Biochemist: The target is a dioxygenase from Neisseriaceae.

Target sequence: MSELTDYFRNEAPGAAAETLDFWLHECSLDEAPTAVEVAEWQAVFAARGGKFLRLAEQCRQWLAEEGA

Starting minibinder: NKKKKKKKLRRRRLSRRFRNISEEIFDEEFLKSVLKRGAREHPGIKSKEEFVKYARRELKKKSDDPELIEKFLDEIGPFLYAIYLREKDRLQ

In silico complex, binder last:
Amino acid sequence: MSELTDYFRNEAPGAAAETLDFWLHECSLDEAPTAVEVAEWQAVFAARGGKFLRLAEQCRQWLAEEGA
Amino acid sequence: NKKKKKKKLRRRRLSRRFRNISEEIFDEEFLKSVLKRGAREHPGIKSKEEFVKYARRELKKKSDDPELIEKFLDEIGPFLYAIYLREKDRLQ
Repeated sequence: MSELTDYFRNEAPGAAAETLDFWLHECSLDEAPTAVEVAEWQAVFAARGGKFLRLAEQCRQWLAEEGA
Repeated sequence: NKKKKKKKLRRRRLSRRFRNISEEIFDEEFLKSVLKRGAREHPGIKSKEEFVKYARRELKKKSDDPELIEKFLDEIGPFLYAIYLREKDRLQ
């Protein structure tokens, strides 16, 4: 059971976008996210749809760069 | 109209400048300890509001300036809460 995944499942689009952007670009307070974690976030954002599709695309692009 | 203009300008300036100030006062080592201790000792926090109350208490140990603390929490609080949740997941 992941409390972080639940956060992204329930958070408003603006706050989620800020948190994701800060994490993907400014991970100084913690270790960088893992590909597994970002893939989970991508799935949550894709399922929420609407404004979250942009966040899902950000996750996908990050995974492609990290995995390429 | 005037509200939109001032809100946009205020957000951009405060965000960048505040991050630089926060790194000098609330350094990385201190914030990491607050997050790890929060996850270990306060795993029952279930909302951003509860987390912010905990974080405010910890930030007051480093600063007597309530306006600085509130602006820092307003800007960075959601991210700190997300890291707190990630720390709890690790302790699972």

Structural biologist: Every structure and outcome here is a computed prediction, not a laboratory measurement.

Biochemist: Would a binder with Ile83Val and Arg86His be preferred over the starting design?

Structural biologist: No, the start is predicted to bind far better and remains the running best. Its Ile83 rests against target Trp23, Leu29 and Asp30. Its Arg86 lies against target Leu4 and Trp23, forms salt bridges with Asp30 and Glu37, and hydrogen-bonds to the backbone of Glu31 and Ala32. The variant has no reliable pose. Histidine, shorter and mostly uncharged, probably cannot sustain that network, though the two mutations are not separated.

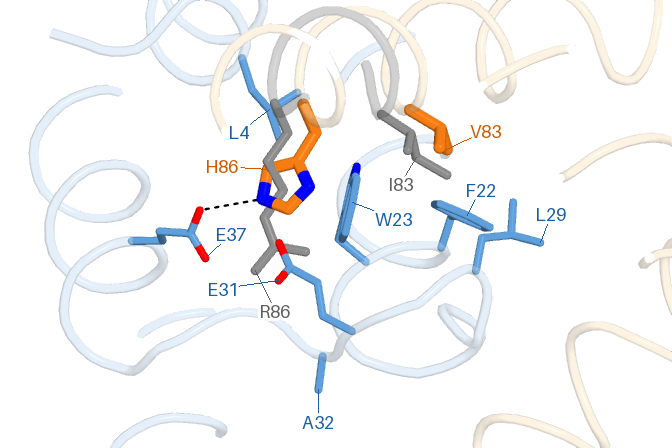
Arg86His and Ile83Val near target Trp23, Leu29 and Glu37, with old side chains gray, new ones orange and target residues blue. Dashes in these pictures mark polar contacts in a single prediction; a bond that most other predictions lack is treated as absent in the text.

Biochemist: Is Pro78Asn bad news for binding?

Structural biologist: No, the prediction is good news, and this becomes the running best. In the binder's fourth helix, Pro78 only grazes target Tyr7, whereas Asn78 hydrogen-bonds to target Glu18. An amide can donate hydrogen bonds as proline cannot, which may help, although contacts also come and go elsewhere.

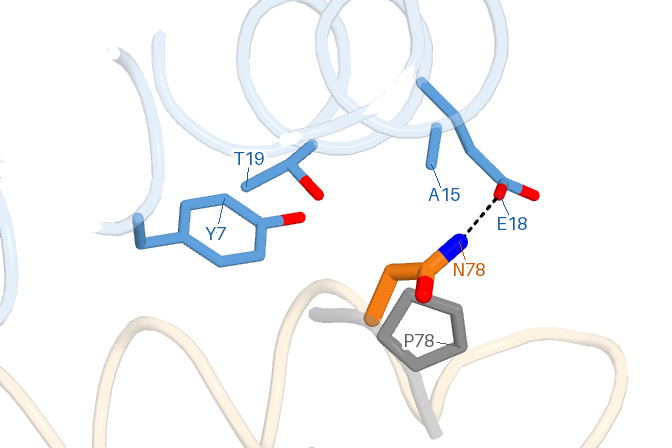
Pro78Asn near target Tyr7, Ala15, Glu18 and Thr19.

Biochemist: Is binding enhanced by Ala82Ser with Glu87Gln?

Structural biologist: Yes, predicted binding is enhanced, and both carry forward. Binder Ser82 keeps alanine's packing against target Trp23 and adds a hydrogen bond to it. Binder Glu87 sits near the similarly negative target Glu31, while neutral Gln87 just brushes target Asp30. The new bond or the relief of repulsion could be responsible, or both. Meanwhile, binder Asn78 loses its bond to target Glu18.

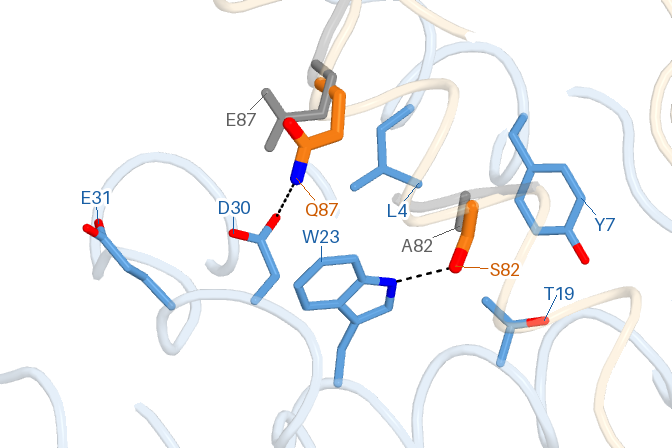
Ala82Ser and Glu87Gln near target Trp23, Asp30 and Glu31.

Biochemist: Is Asn78Asp a neutral change for binding?

Structural biologist: Yes, it is computed to be neutral, so Asn78 stays. Either side chain makes only glancing contact with target Tyr7, Ala15 and Thr19, which may be why the added charge matters little. The pose shifts and binder Lys8 meets target His25, without net benefit.

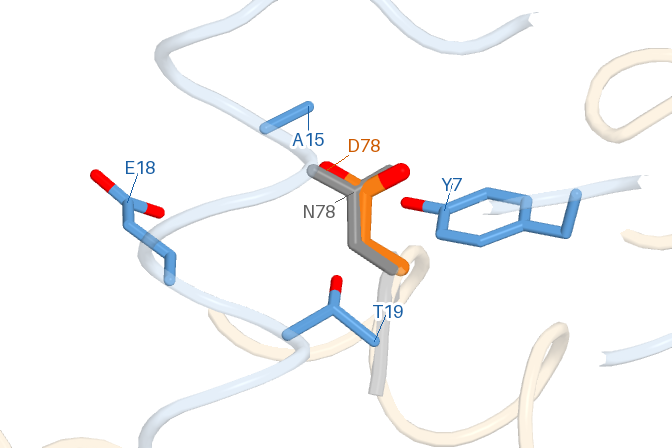
Asn78Asp near target Tyr7, Ala15, Glu18 and Thr19.

Biochemist: Do Ser82Asn and Arg86His together tend to improve or spoil binding?

Structural biologist: They are predicted to spoil it badly, and neither is kept. The variant cannot be placed with confidence. The pair alters both the serine that bonds to target Trp23 and the arginine that bridges to target Asp30 and Glu37. Arg86His now features in two large setbacks, but the bulkier asparagine could also contribute.

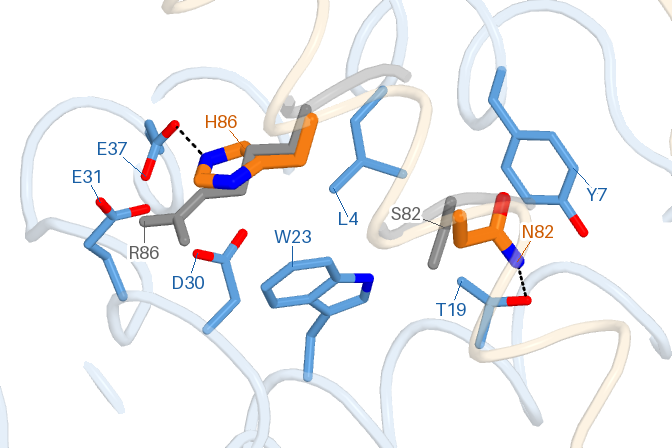
Arg86His and Ser82Asn near target Trp23, Asp30 and Glu37.

Biochemist: After Lys32Arg, how well does the binder bind?

Structural biologist: About as well as before in the predictions, so Lys32 stays. From the binder's second helix, both long, positive side chains lean on target Leu29. Arginine adds a hydrogen bond to the backbone of target Ser28, with no evident advantage.

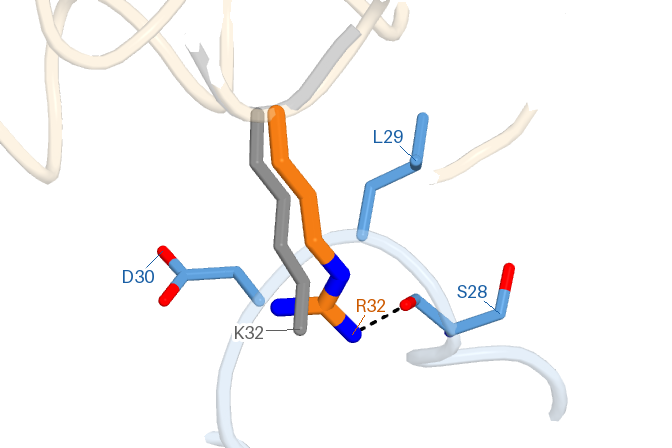
Lys32Arg near target Ser28, Leu29 and Asp30.

Biochemist: Would Phe79Ile with Ser82Trp be preferred over the running best?

Structural biologist: No, the running best is expected to bind far better and stands. Its Phe79 sits against target Phe22 and Trp23, and its Ser82 bonds to that same tryptophan. No dependable pose emerges for the variant. Losing aromatic packing or crowding in a large indole ring might each do the damage.

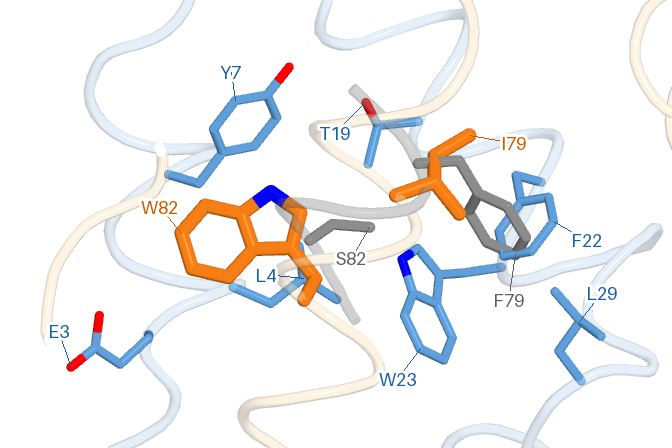
Ser82Trp and Phe79Ile near target Thr19, Phe22 and Trp23.

Biochemist: Is Ser82Ile with Asp89Glu bad news for binding?

Structural biologist: Yes, the prediction is very bad news, and both are dropped. Binder Asp89 hydrogen-bonds to target Ser2 and the backbone of Glu3 and Leu4, at the start of a helix, where exposed amides suit a carboxylate. Glutamate's extra carbon could upset that fit, while isoleucine cannot make serine's bond to target Trp23. The variant's pose is uncertain, and either mutation could be to blame.

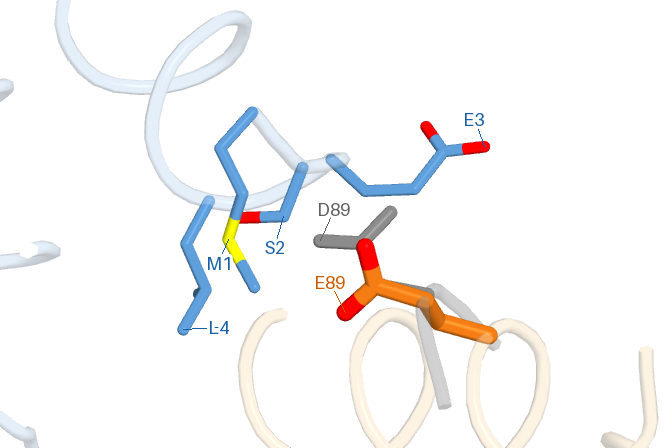
Asp89Glu near target Met1, Ser2, Glu3 and Leu4.

Biochemist: Is binding enhanced by Ser82Trp alone?

Structural biologist: No, predicted binding is greatly diminished, and Ser82 stays. This mutation is enough to leave the binder without a credible pose, even with its Phe79 intact. The likely reason is that the space beside target Trp23 fits a small hydroxyl group but not a second tryptophan.

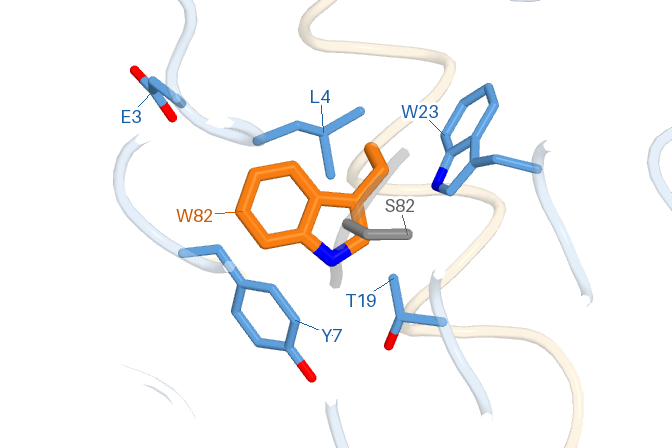
Ser82Trp near target Leu4, Tyr7, Thr19 and Trp23.

Biochemist: Is Ile83Val with Lys88Tyr a neutral change?

Structural biologist: Yes, neutral as modelled, so neither is adopted. Binder Val83 still meets target Trp23 but lacks isoleucine's reach to Leu29 and Asp30. Binder Tyr88 trades a salt bridge with target Glu3 for packing against it. Valine's tolerance here suggests that Arg86His is the main problem in the first trial, though the backgrounds differ.

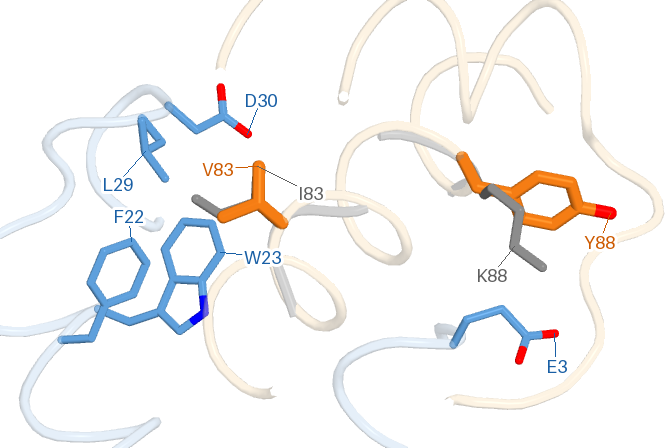
Ile83Val and Lys88Tyr near target Glu3, Trp23, Leu29 and Asp30.

Biochemist: Does Gln87Met tend to improve or spoil binding?

Structural biologist: It seems to do neither in the predictions, and Gln87 remains. Glutamine skims target Asp30, and methionine skims both Asp30 and Leu29. Both are uncharged, which may be all this acidic edge asks.

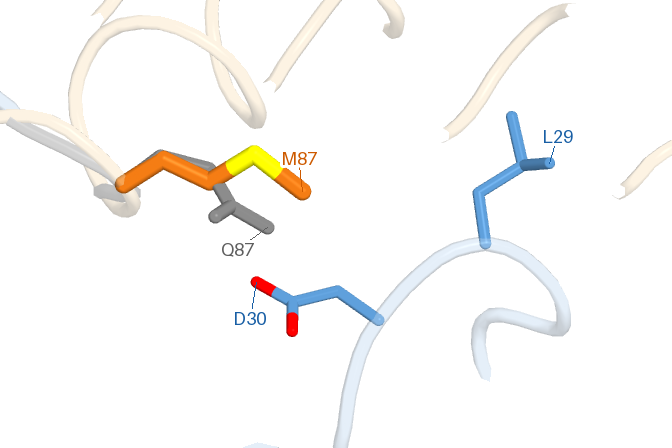
Gln87Met near target Leu29 and Asp30.

Biochemist: After Ser82Glu, how well does the binder bind?

Structural biologist: Far less well, by prediction, so the serine is retained. There is no trustworthy pose to inspect. Glutamate would put a longer, charged side chain where serine nestles against target Trp23, so crowding and the cost of burying a charge are both plausible causes.

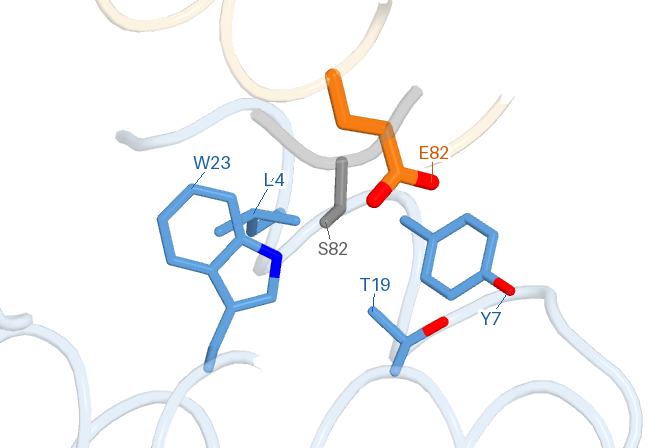
Ser82Glu near target Leu4, Tyr7, Thr19 and Trp23.

Biochemist: Would Lys6Gln with Arg19Tyr be preferred over the running best?

Structural biologist: No, neither design is predicted to bind better, and the running best stands. Both positions lie in the binder's first helix and make no consistent target contact before or after mutation.

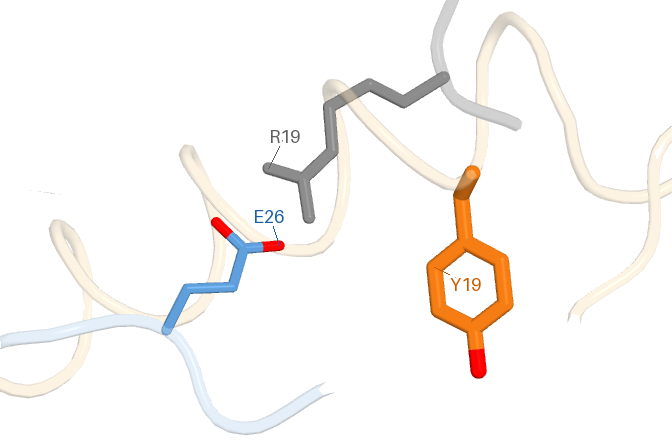
Arg19Tyr with target Glu26.

Biochemist: Is Lys2Leu with Ile21Leu bad news for binding?

Structural biologist: No, the computed effect is neither good nor bad, and they are left behind. Binder position 2 is in a loop and 21 is in the first helix. Neither holds a lasting contact in either design, so the leucines apparently have nothing on the target to grip.

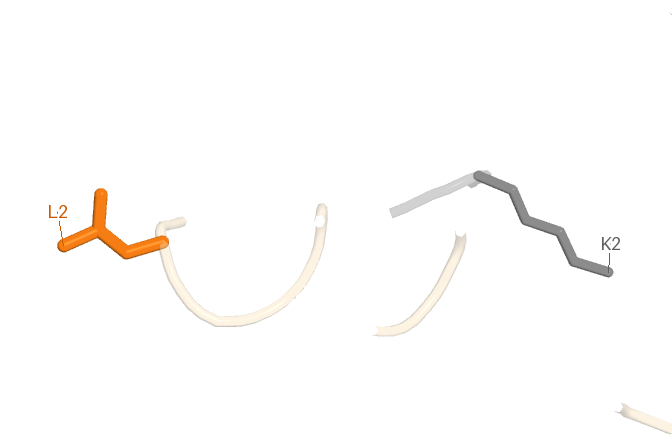
Lys2Leu, with the old binder laid onto the new pose and no target residue close enough to draw.

Biochemist: Is binding enhanced by Lys46Ser with Leu85Glu?

Structural biologist: No, it is predicted to be sharply diminished, and both are discarded. Binder Lys46, in a loop, hardly reaches target Glu3, whereas binder Leu85 fits against target Glu3, Leu4 and Tyr7. The variant has no convincing placement. I suspect Leu85Glu, which brings a negative charge to a largely hydrophobic patch beside another glutamate, but it is not tried alone.

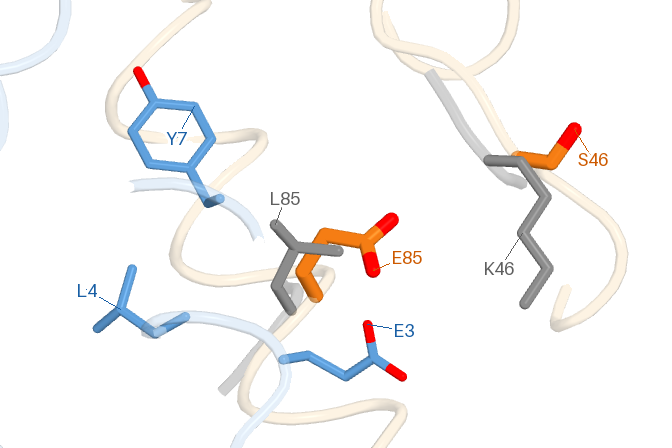
Leu85Glu and Lys46Ser near target Glu3, Leu4 and Tyr7.

Biochemist: Is Lys32Met with Ser82Thr a neutral change?

Structural biologist: No, it is predicted to be beneficial, and both join the running best. Binder Thr82 preserves serine's contact and hydrogen bond with target Trp23 and also packs against Leu4, Tyr7 and Thr19, as though its extra methyl fills a small gap. Binder Met32 keeps lysine's contact with target Leu29 and adds Asp30. Elsewhere, binder Arg10, Leu14 and Asn78 gain contacts with target Glu66, Cys27 and Thr19, respectively. Neither mutation can take sole credit.

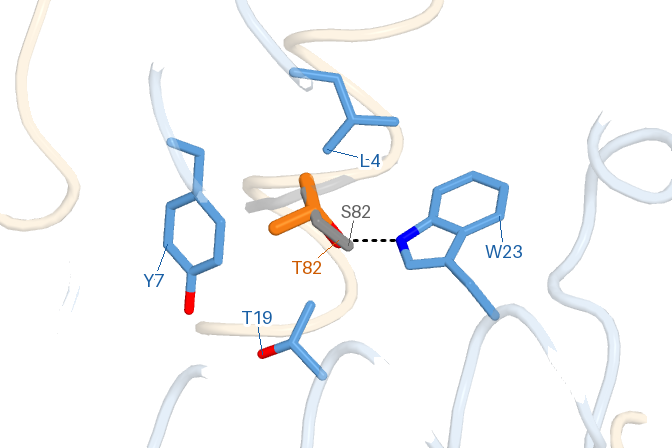
Ser82Thr near target Leu4, Tyr7, Thr19 and Trp23.

Biochemist: Which design is best overall?

Structural biologist: The one carrying Lys32Met, Pro78Asn, Ala82Thr and Glu87Gln. Its modelled interface is confident, and it is predicted to bind far better than the start.

Final sequence: NKKKKKKKLRRRRLSRRFRNISEEIFDEEFLMSVLKRGAREHPGIKSKEEFVKYARRELKKKSDDPELIEKFLDEIGNFLYTIYLRQKDRLQ

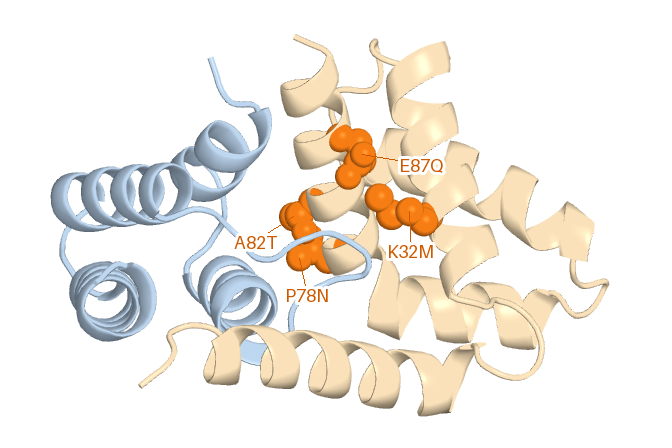
The whole final complex, with the target pale blue, the binder pale orange and side chains that differ from the start as orange spheres.

Biochemist: What does this target want from a binder?

Structural biologist: The predictions favor an interface carried by the binder's fourth helix. At binder position 82 they favor a small side chain with a hydroxyl for target Trp23, threonine in the best design. Around it, binder Phe79, Ile83 and Leu85 supply hydrophobic packing, Arg86 reaches the target's acidic Asp30 and Glu37, and binder Asp89 caps the target's first helix. The improved designs also use asparagine at binder position 78 and an uncharged residue at 87, with methionine at 32 in the best.

They disfavor bulk or negative charge at binder position 82, where tryptophan and glutamate each fail alone. Arg86His, Leu85Glu and Asp89Glu, along with asparagine or isoleucine at 82, are also best avoided, though that evidence comes only from paired mutations.